An exposed β-strand poses a chemical problem in two parts: its backbone needs hydrogen-bond partners in the proper register, and its side chains need neighbors of matching size and polarity. In the target, S-adenosylmethionine decarboxylase from Chloroflexota, such a strand carried both nonpolar and charged side chains and lay beside a helix and a largely polar loop.

Target sequence: MLVHLMLELYNIDRGILENEPLLRRVLTEYPDRVGMEKVSPVHLYDIETSNPLDAGMSGFVVIAQSHISLHAWPEYGEVDIDICSCKEFSQEDAIAYAKEIFQTDDVESHFVVRATRSLRPDEPDPARLEAALAARRKKATEVR

Starting sequence of the 63-residue minibinder: GRQYFSVEEQKEYAKKQARKFIKANGLDEKKLQKVLNLIDNNKKKRGVLTLRAKKGSLIATYR

In silico complex, binder last:
Amino acid sequence: MLVHLMLELYNIDRGILENEPLLRRVLTEYPDRVGMEKVSPVHLYDIETSNPLDAGMSGFVVIAQSHISLHAWPEYGEVDIDICSCKEFSQEDAIAYAKEIFQTDDVESHFVVRATRSLRPDEPDPARLEAALAARRKKATEVR
Amino acid sequence: GRQYFSVEEQKEYAKKQARKFIKANGLDEKKLQKVLNLIDNNKKKRGVLTLRAKKGSLIATYR
């Protein structure tokens, strides 16, 4: 199964939401705060649009089993955070960290347990499993 | 890694996640019990748990 925690934080000082080093630190530290291993660099972009009210920074980091993302909206005092993982994590720690960094108690939380069709009681097809193992062995040998 | 769950294991996993979510959002035991009953009373083989918390209120579905 896949779990997805989505947070909207409101009433945030625009200076916090315009602070690139802070937003980069959030994406750098969040994986450790939720017990996940970061497997990519942090990606953070200052998004320019024709409507300056839609301007803000957006970013993500890949973790071993999915991703963490944020979208900051300085003109609206809002940040949107997505934590998606096939490994369970402390929702309490995730929410507490976000509230601390963004200095607000105004949080809306959404949580979904998804990808439920991957929960099959059936054994995998032995031929398909063997082909996948063979492909992994071939890929490892080619790196030499 | 990925895990393969039976219908009953999926329900227990969903209940475990509901307990975490209720605690993480400061919601009370009455709201938790409603979610647990929602999961246990589902007669379908599998369900998707969706939870939303805002200002002490909870919306939950399991379908």
């Amino acid at each position: 199964m896949l779990v997805h925690l989505m947070l909207e934080l409101y009433n945030i000082d625009r200076g916090i939401l315009e602070n690139e080093p802070l937003l980069r630190r959030v994406l750098t530290e969040y994986p450790d705060r939720v017990g996940m291993e970061k497997v990519s660099p942090v990606h953070l972009y200052d998004i320019e649009t024709s409507n300056p009210l839609d301007a803000g920074m957006s970013g993500f980091v890949v973790i071993a089993q999915s991703h963490i993302s944020l979208h900051a909206w300085p003109e609206y005092g809002e940040v949107d955070i997505d934590i998606c993982s096939c490994k369970e994590f402390s929702q309490e720690d995730a929410i507490a960290y976000a509230k601390e960094i963004f200095q607000t108690d105004d949080v809306e939380s959404h949580f979904v347990v998804r990808a439920t069709r991957s929960l099959r009681p059936d054994e995998p097809d032995p031929a398909r499993l063997e082909a996948a193992l063979a492909a992994r062995r071939k890929k490892a040998t080619e790196v030499r | 890694g990925r895990q393969y769950f039976s219908v009953e294991e999926q329900k227990e996993y969903a209940k475990k996640q509901a307990r975490k979510f209720i605690k993480a959002n400061g919601l009370d035991e009455k709201k938790l019990q409603k979610v647990l009953n929602l999961i246990d009373n589902n007669k379908k083989k599998r369900g998707v748990l969706t939870l939303r918390a805002k200002k002490g209120s909870l919306i939950a579905t399991y379908r």

The binder laid its first strand along the target's strand, with its first helix packed alongside. Each mutant was made from, and compared with, the best design so far, called the template. All structures and effects on binding were computed, and none was measured.

The first mutant, A53L, was expected to hurt binding severely. In the binder's strand, A53 had formed a backbone hydrogen bond with target S109, but with leucine the complex could not be modelled reliably. Leucine has the same backbone groups as alanine, so the likely difficulty was finding room for its larger side chain.

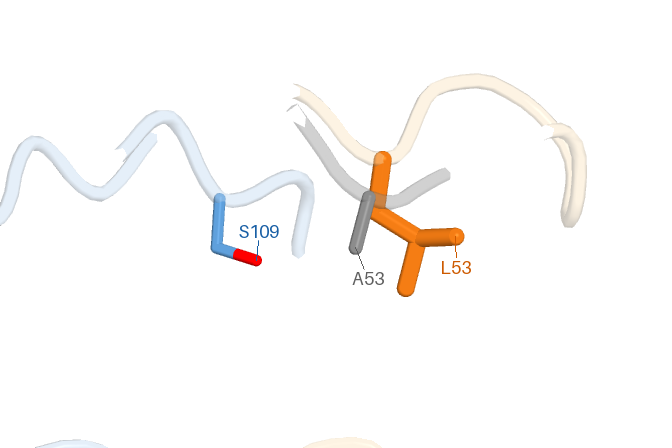
The A53L substitution near target S109, with the old side chain in gray, the new one in orange and the target in blue. These views use one predicted model apiece and draw its polar contacts as dashes; only those that persist from model to model count as bonds in the text.

R46G left predicted binding essentially unchanged, and the template was kept. The arginine, in a binder loop, had rested against target L119, whereas glycine made no lasting contact. That arginine contact apparently contributed little on balance.

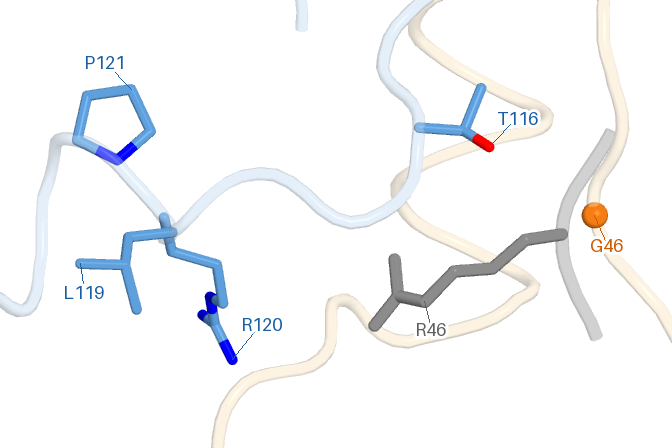
R46G, shown with target T116, L119, R120 and P121.

The double mutant F21Y/R46Y was expected to hurt. On the binder's helix, F21 had nestled against target Q91, S109 and F111, while binder R46 had met target L119. The mutant had no well-defined placement. An added hydroxyl at position 21 may have been hard to bury, although the new ring at 46 could also have been responsible.

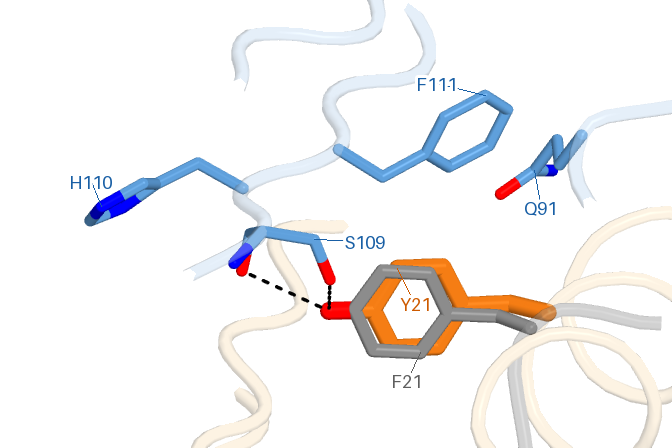
F21Y among target Q91, S109, H110 and F111.

A24H/K55N was expected to hurt badly. Binder A24, in the helix, had sat against target Q91 and E92, while K55, in a binder loop, had only grazed target D106. No dependable arrangement emerged for the mutant. Replacing a methyl group with a bulky ring where helices met seemed the likelier cause, but neither substitution was tested alone.

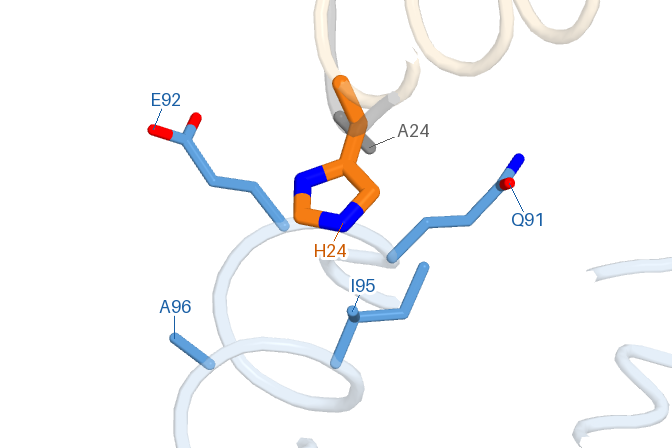
A24H beside target Q91, E92, I95 and A96.

Together, Y4Q and G47E were expected to hurt. Both lay in binder loops, where Y4 had leaned on target S118 and R120, and G47 had scarcely reached target T116. The mutant's position on the target was uncertain. It had exchanged a broad aromatic surface for an amide and a flexible glycine for a charged residue, either of which might have unsettled these loops.

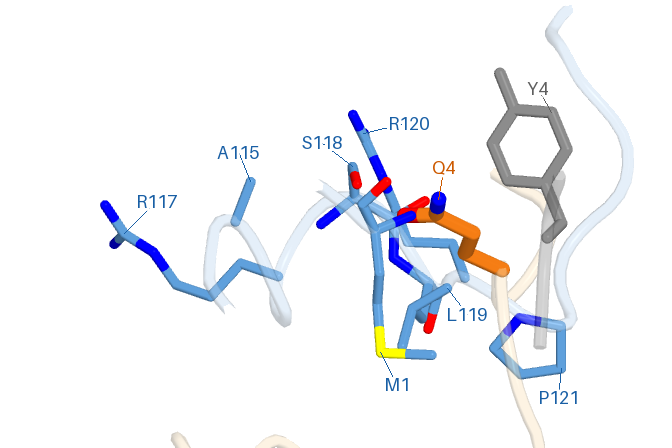
Y4Q, with the mutant laid onto the template's pose, near target M1, A115 and R117 through P121.

For Q17I/R52K, the expected harm was large. In the binder's helix, Q17 had hydrogen-bonded to target E88 while lying against target F111 and V113. In its strand, R52 had formed a salt bridge with target E108 and contacted target H110. Isoleucine offered no side-chain hydrogen bond, and lysine lacked arginine's flat guanidinium group, but no trustworthy model of the new contacts was obtained.

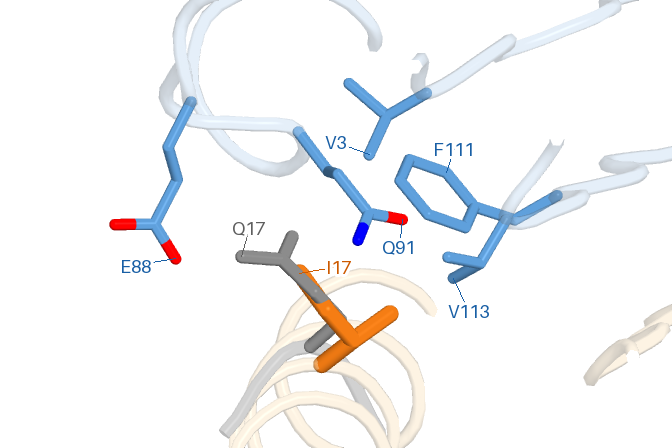
Q17I in the double mutant, with target V3, E88, Q91, F111 and V113.

Q17I alone was also expected to hurt, though less severely. Again the binder could not be placed with confidence. Glutamine probably suited this boundary between polar and nonpolar surface because its amide could reach target E88 while its methylene groups covered the strand. The milder result suggested that R52K had added to the previous loss.

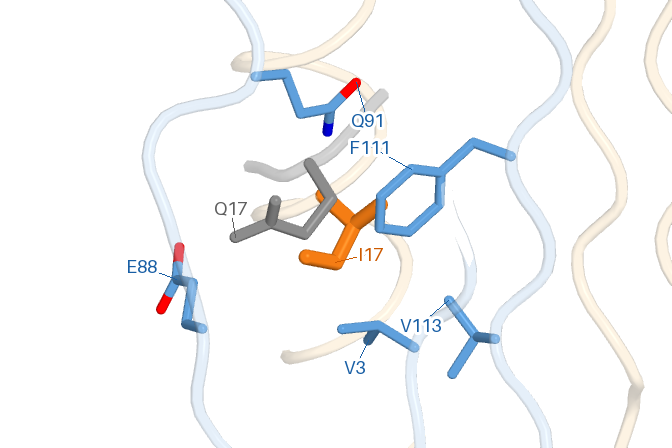
The single substitution Q17I, with target V3, E88, Q91, F111 and V113.

Y13F was expected to help, and it became the template. On the binder's helix, tyrosine had contacted target M1, V3 and V113. Phenylalanine kept those neighbors and also packed against target E88. Since only a hydroxyl had been removed, this largely nonpolar patch appeared to prefer a ring that was easier to strip of water.

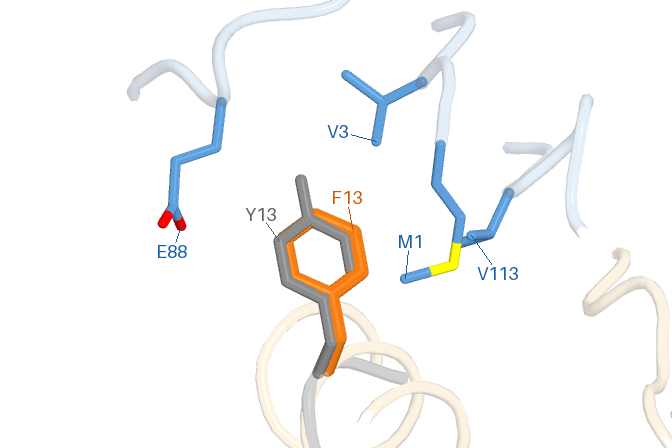
Y13F among target M1, V3, E88 and V113.

L49K was expected to hurt greatly. In the binder's strand, L49 had both paired with the backbone of target V113 and packed against that residue, and the lysine mutant gave no credible bound structure. Placing a charge where leucine had covered a nonpolar surface probably carried a high cost in desolvation.

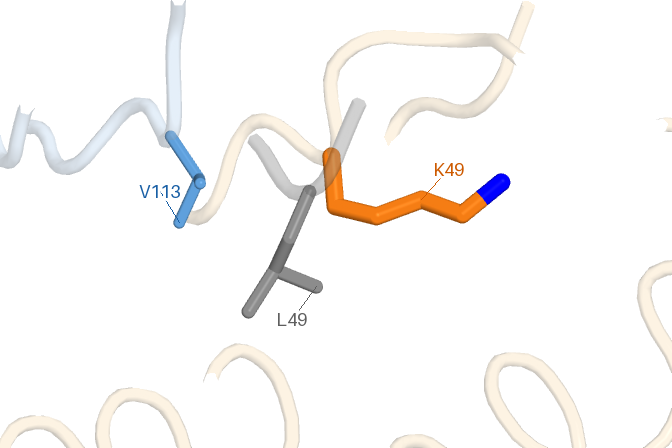
L49K opposite target V113.

Q3G/L49F was expected to hurt as well. Binder F49 preserved the backbone bond and packing with target V113, and binder K16 gained packing against target E88. In the binder's N-terminal loop, however, G3 lost the backbone hydrogen bond that Q3 had made with target M1. Glycine may have loosened the loop, or the ring may have fitted less well than leucine; the two effects were not separated.

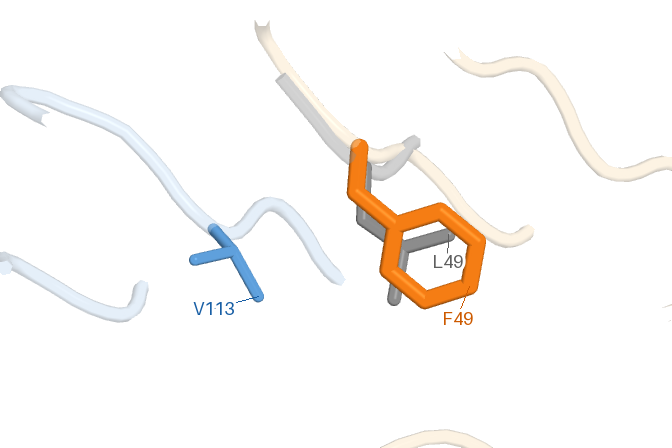
L49F opposite target V113.

Combining the reversion F13Y with K16E was expected to hurt. Binder Y13 retained target M1, V3 and V113 as neighbors but lost target E88. One helical turn away, binder K16 had formed a salt bridge with that same glutamate, whereas E16 found no steady partner. Repulsion between like charges was plausible, although undoing Y13F could by itself have explained a loss.

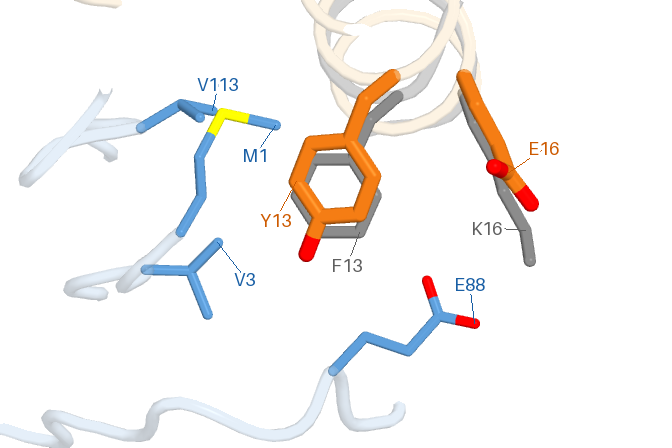
F13Y/K16E, with target M1, V3, E88 and V113.

The pair S6T/R46T was expected to help, and both loop substitutions were carried forward. Binder S6 had made no persistent contact, but T6 lay against target R120 and D122. Binder R46 had only brushed target T116 in this template, whereas T46 packed against target T116 and L119. Nearby, binder F5 gained a backbone hydrogen bond with target R120 and binder V7 met target L119, although binder Y4 lost its packing with R120. Compact, β-branched threonines may have steadied the loops, with the share due to each unknown.

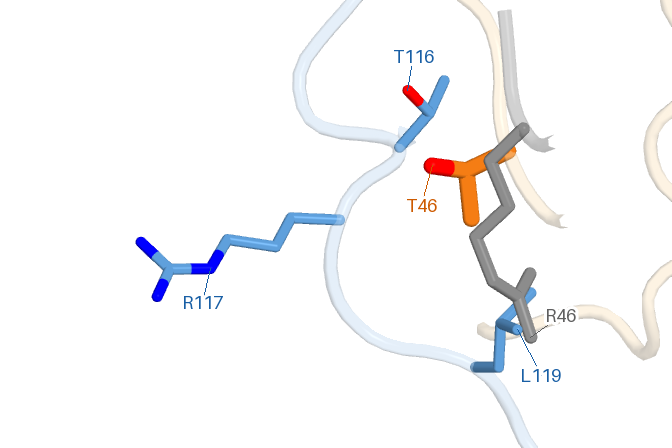
R46T beside target T116, R117 and L119.

K20Q/R52H was expected to help further and replaced the template. Binder K20, in the helix, had formed a salt bridge with target E88 and a hydrogen bond to the backbone of target F89. Q20 instead packed against target Q91 and bonded to its backbone. In the binder's strand, H52 kept contact with target H110 and traded the salt bridge to target E108 for a hydrogen bond and packing.

Other contacts appeared too: binder Q10 met target L119, binder Q17 hydrogen-bonded to target Q91, and binder K23 formed a salt bridge with target E92. The positive charges at 20 and 52 thus seemed dispensable, though the gain could not be assigned to either substitution.

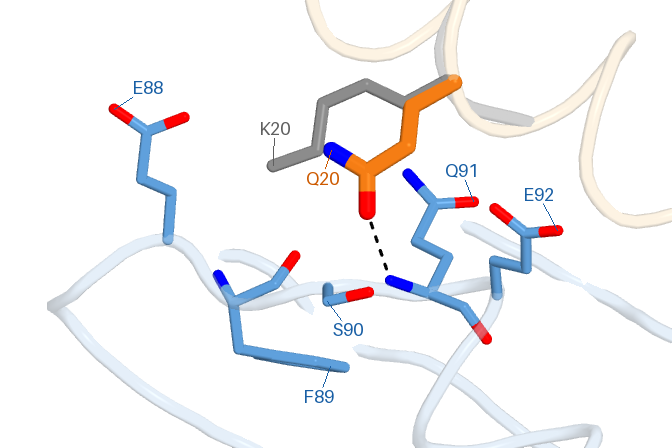
K20Q alongside target residues E88 through E92.

On its own, L51F was expected to hurt. Like leucine, phenylalanine at this position in the binder's strand paired with the backbone of target F111 and packed against it. The unchanged contacts did not explain the result, though a rigid ring may have fitted less comfortably than a branched aliphatic chain.

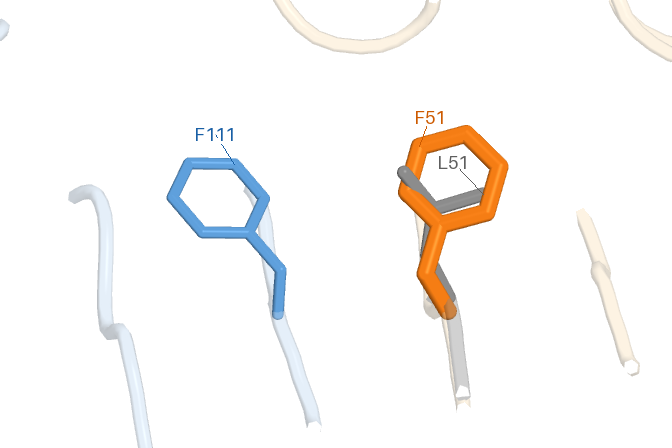
L51F opposite target F111.

R2Y/F13W was expected to hurt by a wide margin. Binder R2, in the N-terminal loop, had hydrogen-bonded to the backbone of target A115, but Y2 merely skimmed target R120. Binder W13 kept target M1 and V113 while losing V3 and E88. Binder Q20 gained a bond to the backbone of target F89, yet binder T6, V7 and Q17 lost interactions with target R120, L119 and Q91, respectively. An oversized indole shifting the helix could account for these scattered changes, but R2Y may have contributed.

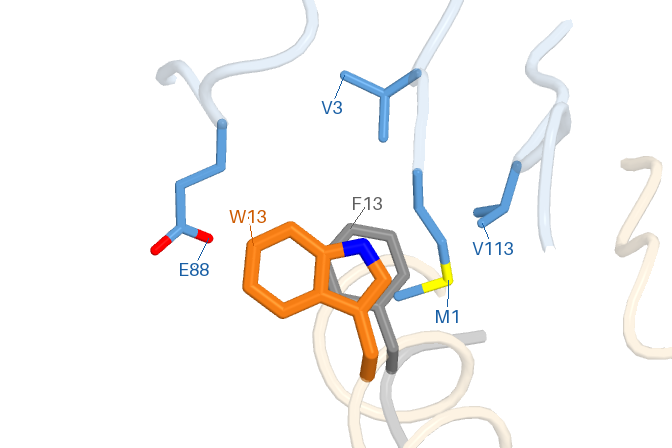
F13W among target M1, V3, E88 and V113.

Q20N/H52F was expected to help, and this mutant became the template. The shorter binder N20 lost the bond to the backbone of target Q91 and hardly reached that residue. Binder F52 gave up the hydrogen bond to target E108 but still packed against target E108 and H110. Binder Y4 gained a backbone hydrogen bond to target R120, while binder V7 and Q10 parted from target L119. These contacts offered no clear explanation, although flat packing at 52 may have mattered more than polar bonding.

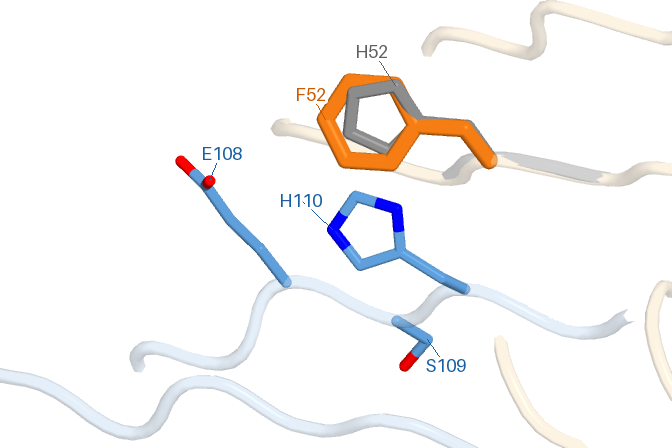
H52F beside target E108, S109 and H110.

T46E/F52K was expected to hurt, so the template stood. Binder T46 had packed against target T116, R117 and L119; E46 kept only R117 among them and added packing and hydrogen bonds with target S118. Binder K52 retained target H110 but lost target E108, despite their opposite charges. Binder Y4 and F5 also shifted to target L119, giving up their bonds to target R120. Either the rearranged loops or the missing ring could have outweighed the new hydrogen bonds.

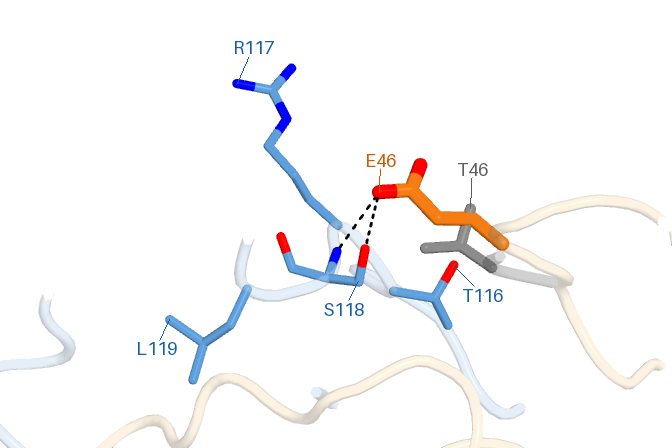
T46E beside target T116, R117, S118 and L119.

The best design overall was therefore S6T/Y13F/K20N/R46T/R52F. It was predicted to bind far better than the starting design, with a confidently modelled interface.

Its sequence: GRQYFTVEEQKEFAKKQARNFIKANGLDEKKLQKVLNLIDNNKKKTGVLTLFAKKGSLIATYR

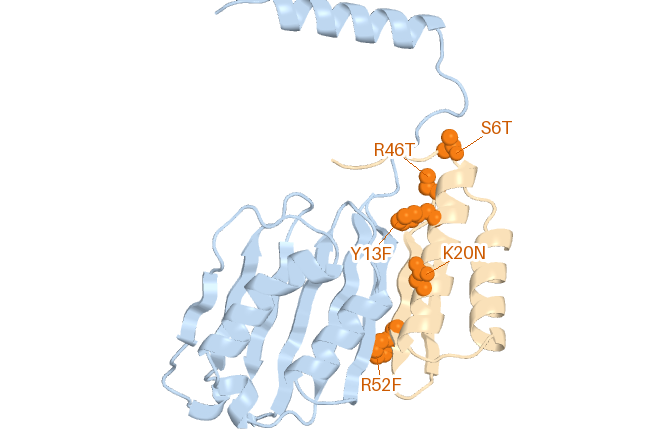
The whole final complex, with the target in pale blue, the binder in pale orange and the side chains that differ from the start as orange spheres.

For this target, the predictions favored a binder strand whose positions 49, 51 and 53 paired with the backbone of target V113, F111 and S109. Leucine suited 49 and 51, and the small alanine suited 53. At binder position 52, the best design laid an aromatic ring against target E108 and H110, whereas both mutants with lysine there fared worse.

On the binder's helix, the predictions favored phenylalanine at 13 for the patch formed by target M1, V3 and V113, and glutamine at 17 to reach target E88 and Q91. Binder F21 and A24 supplied further packing, and K16 and K23 complemented target E88 and E92. Threonines at binder positions 6 and 46 were favored together against the target's loop.

The clearest things to avoid in the binder were bulk at 53, lysine at 49, phenylalanine at 51 and isoleucine at 17. Larger side chains at 13, 21 and 24 were also suspect, although that evidence came only from double mutants. Overall, the predictions favored preserving the strand pairing and matching side chains to the space around it over simply adding bulk or charge.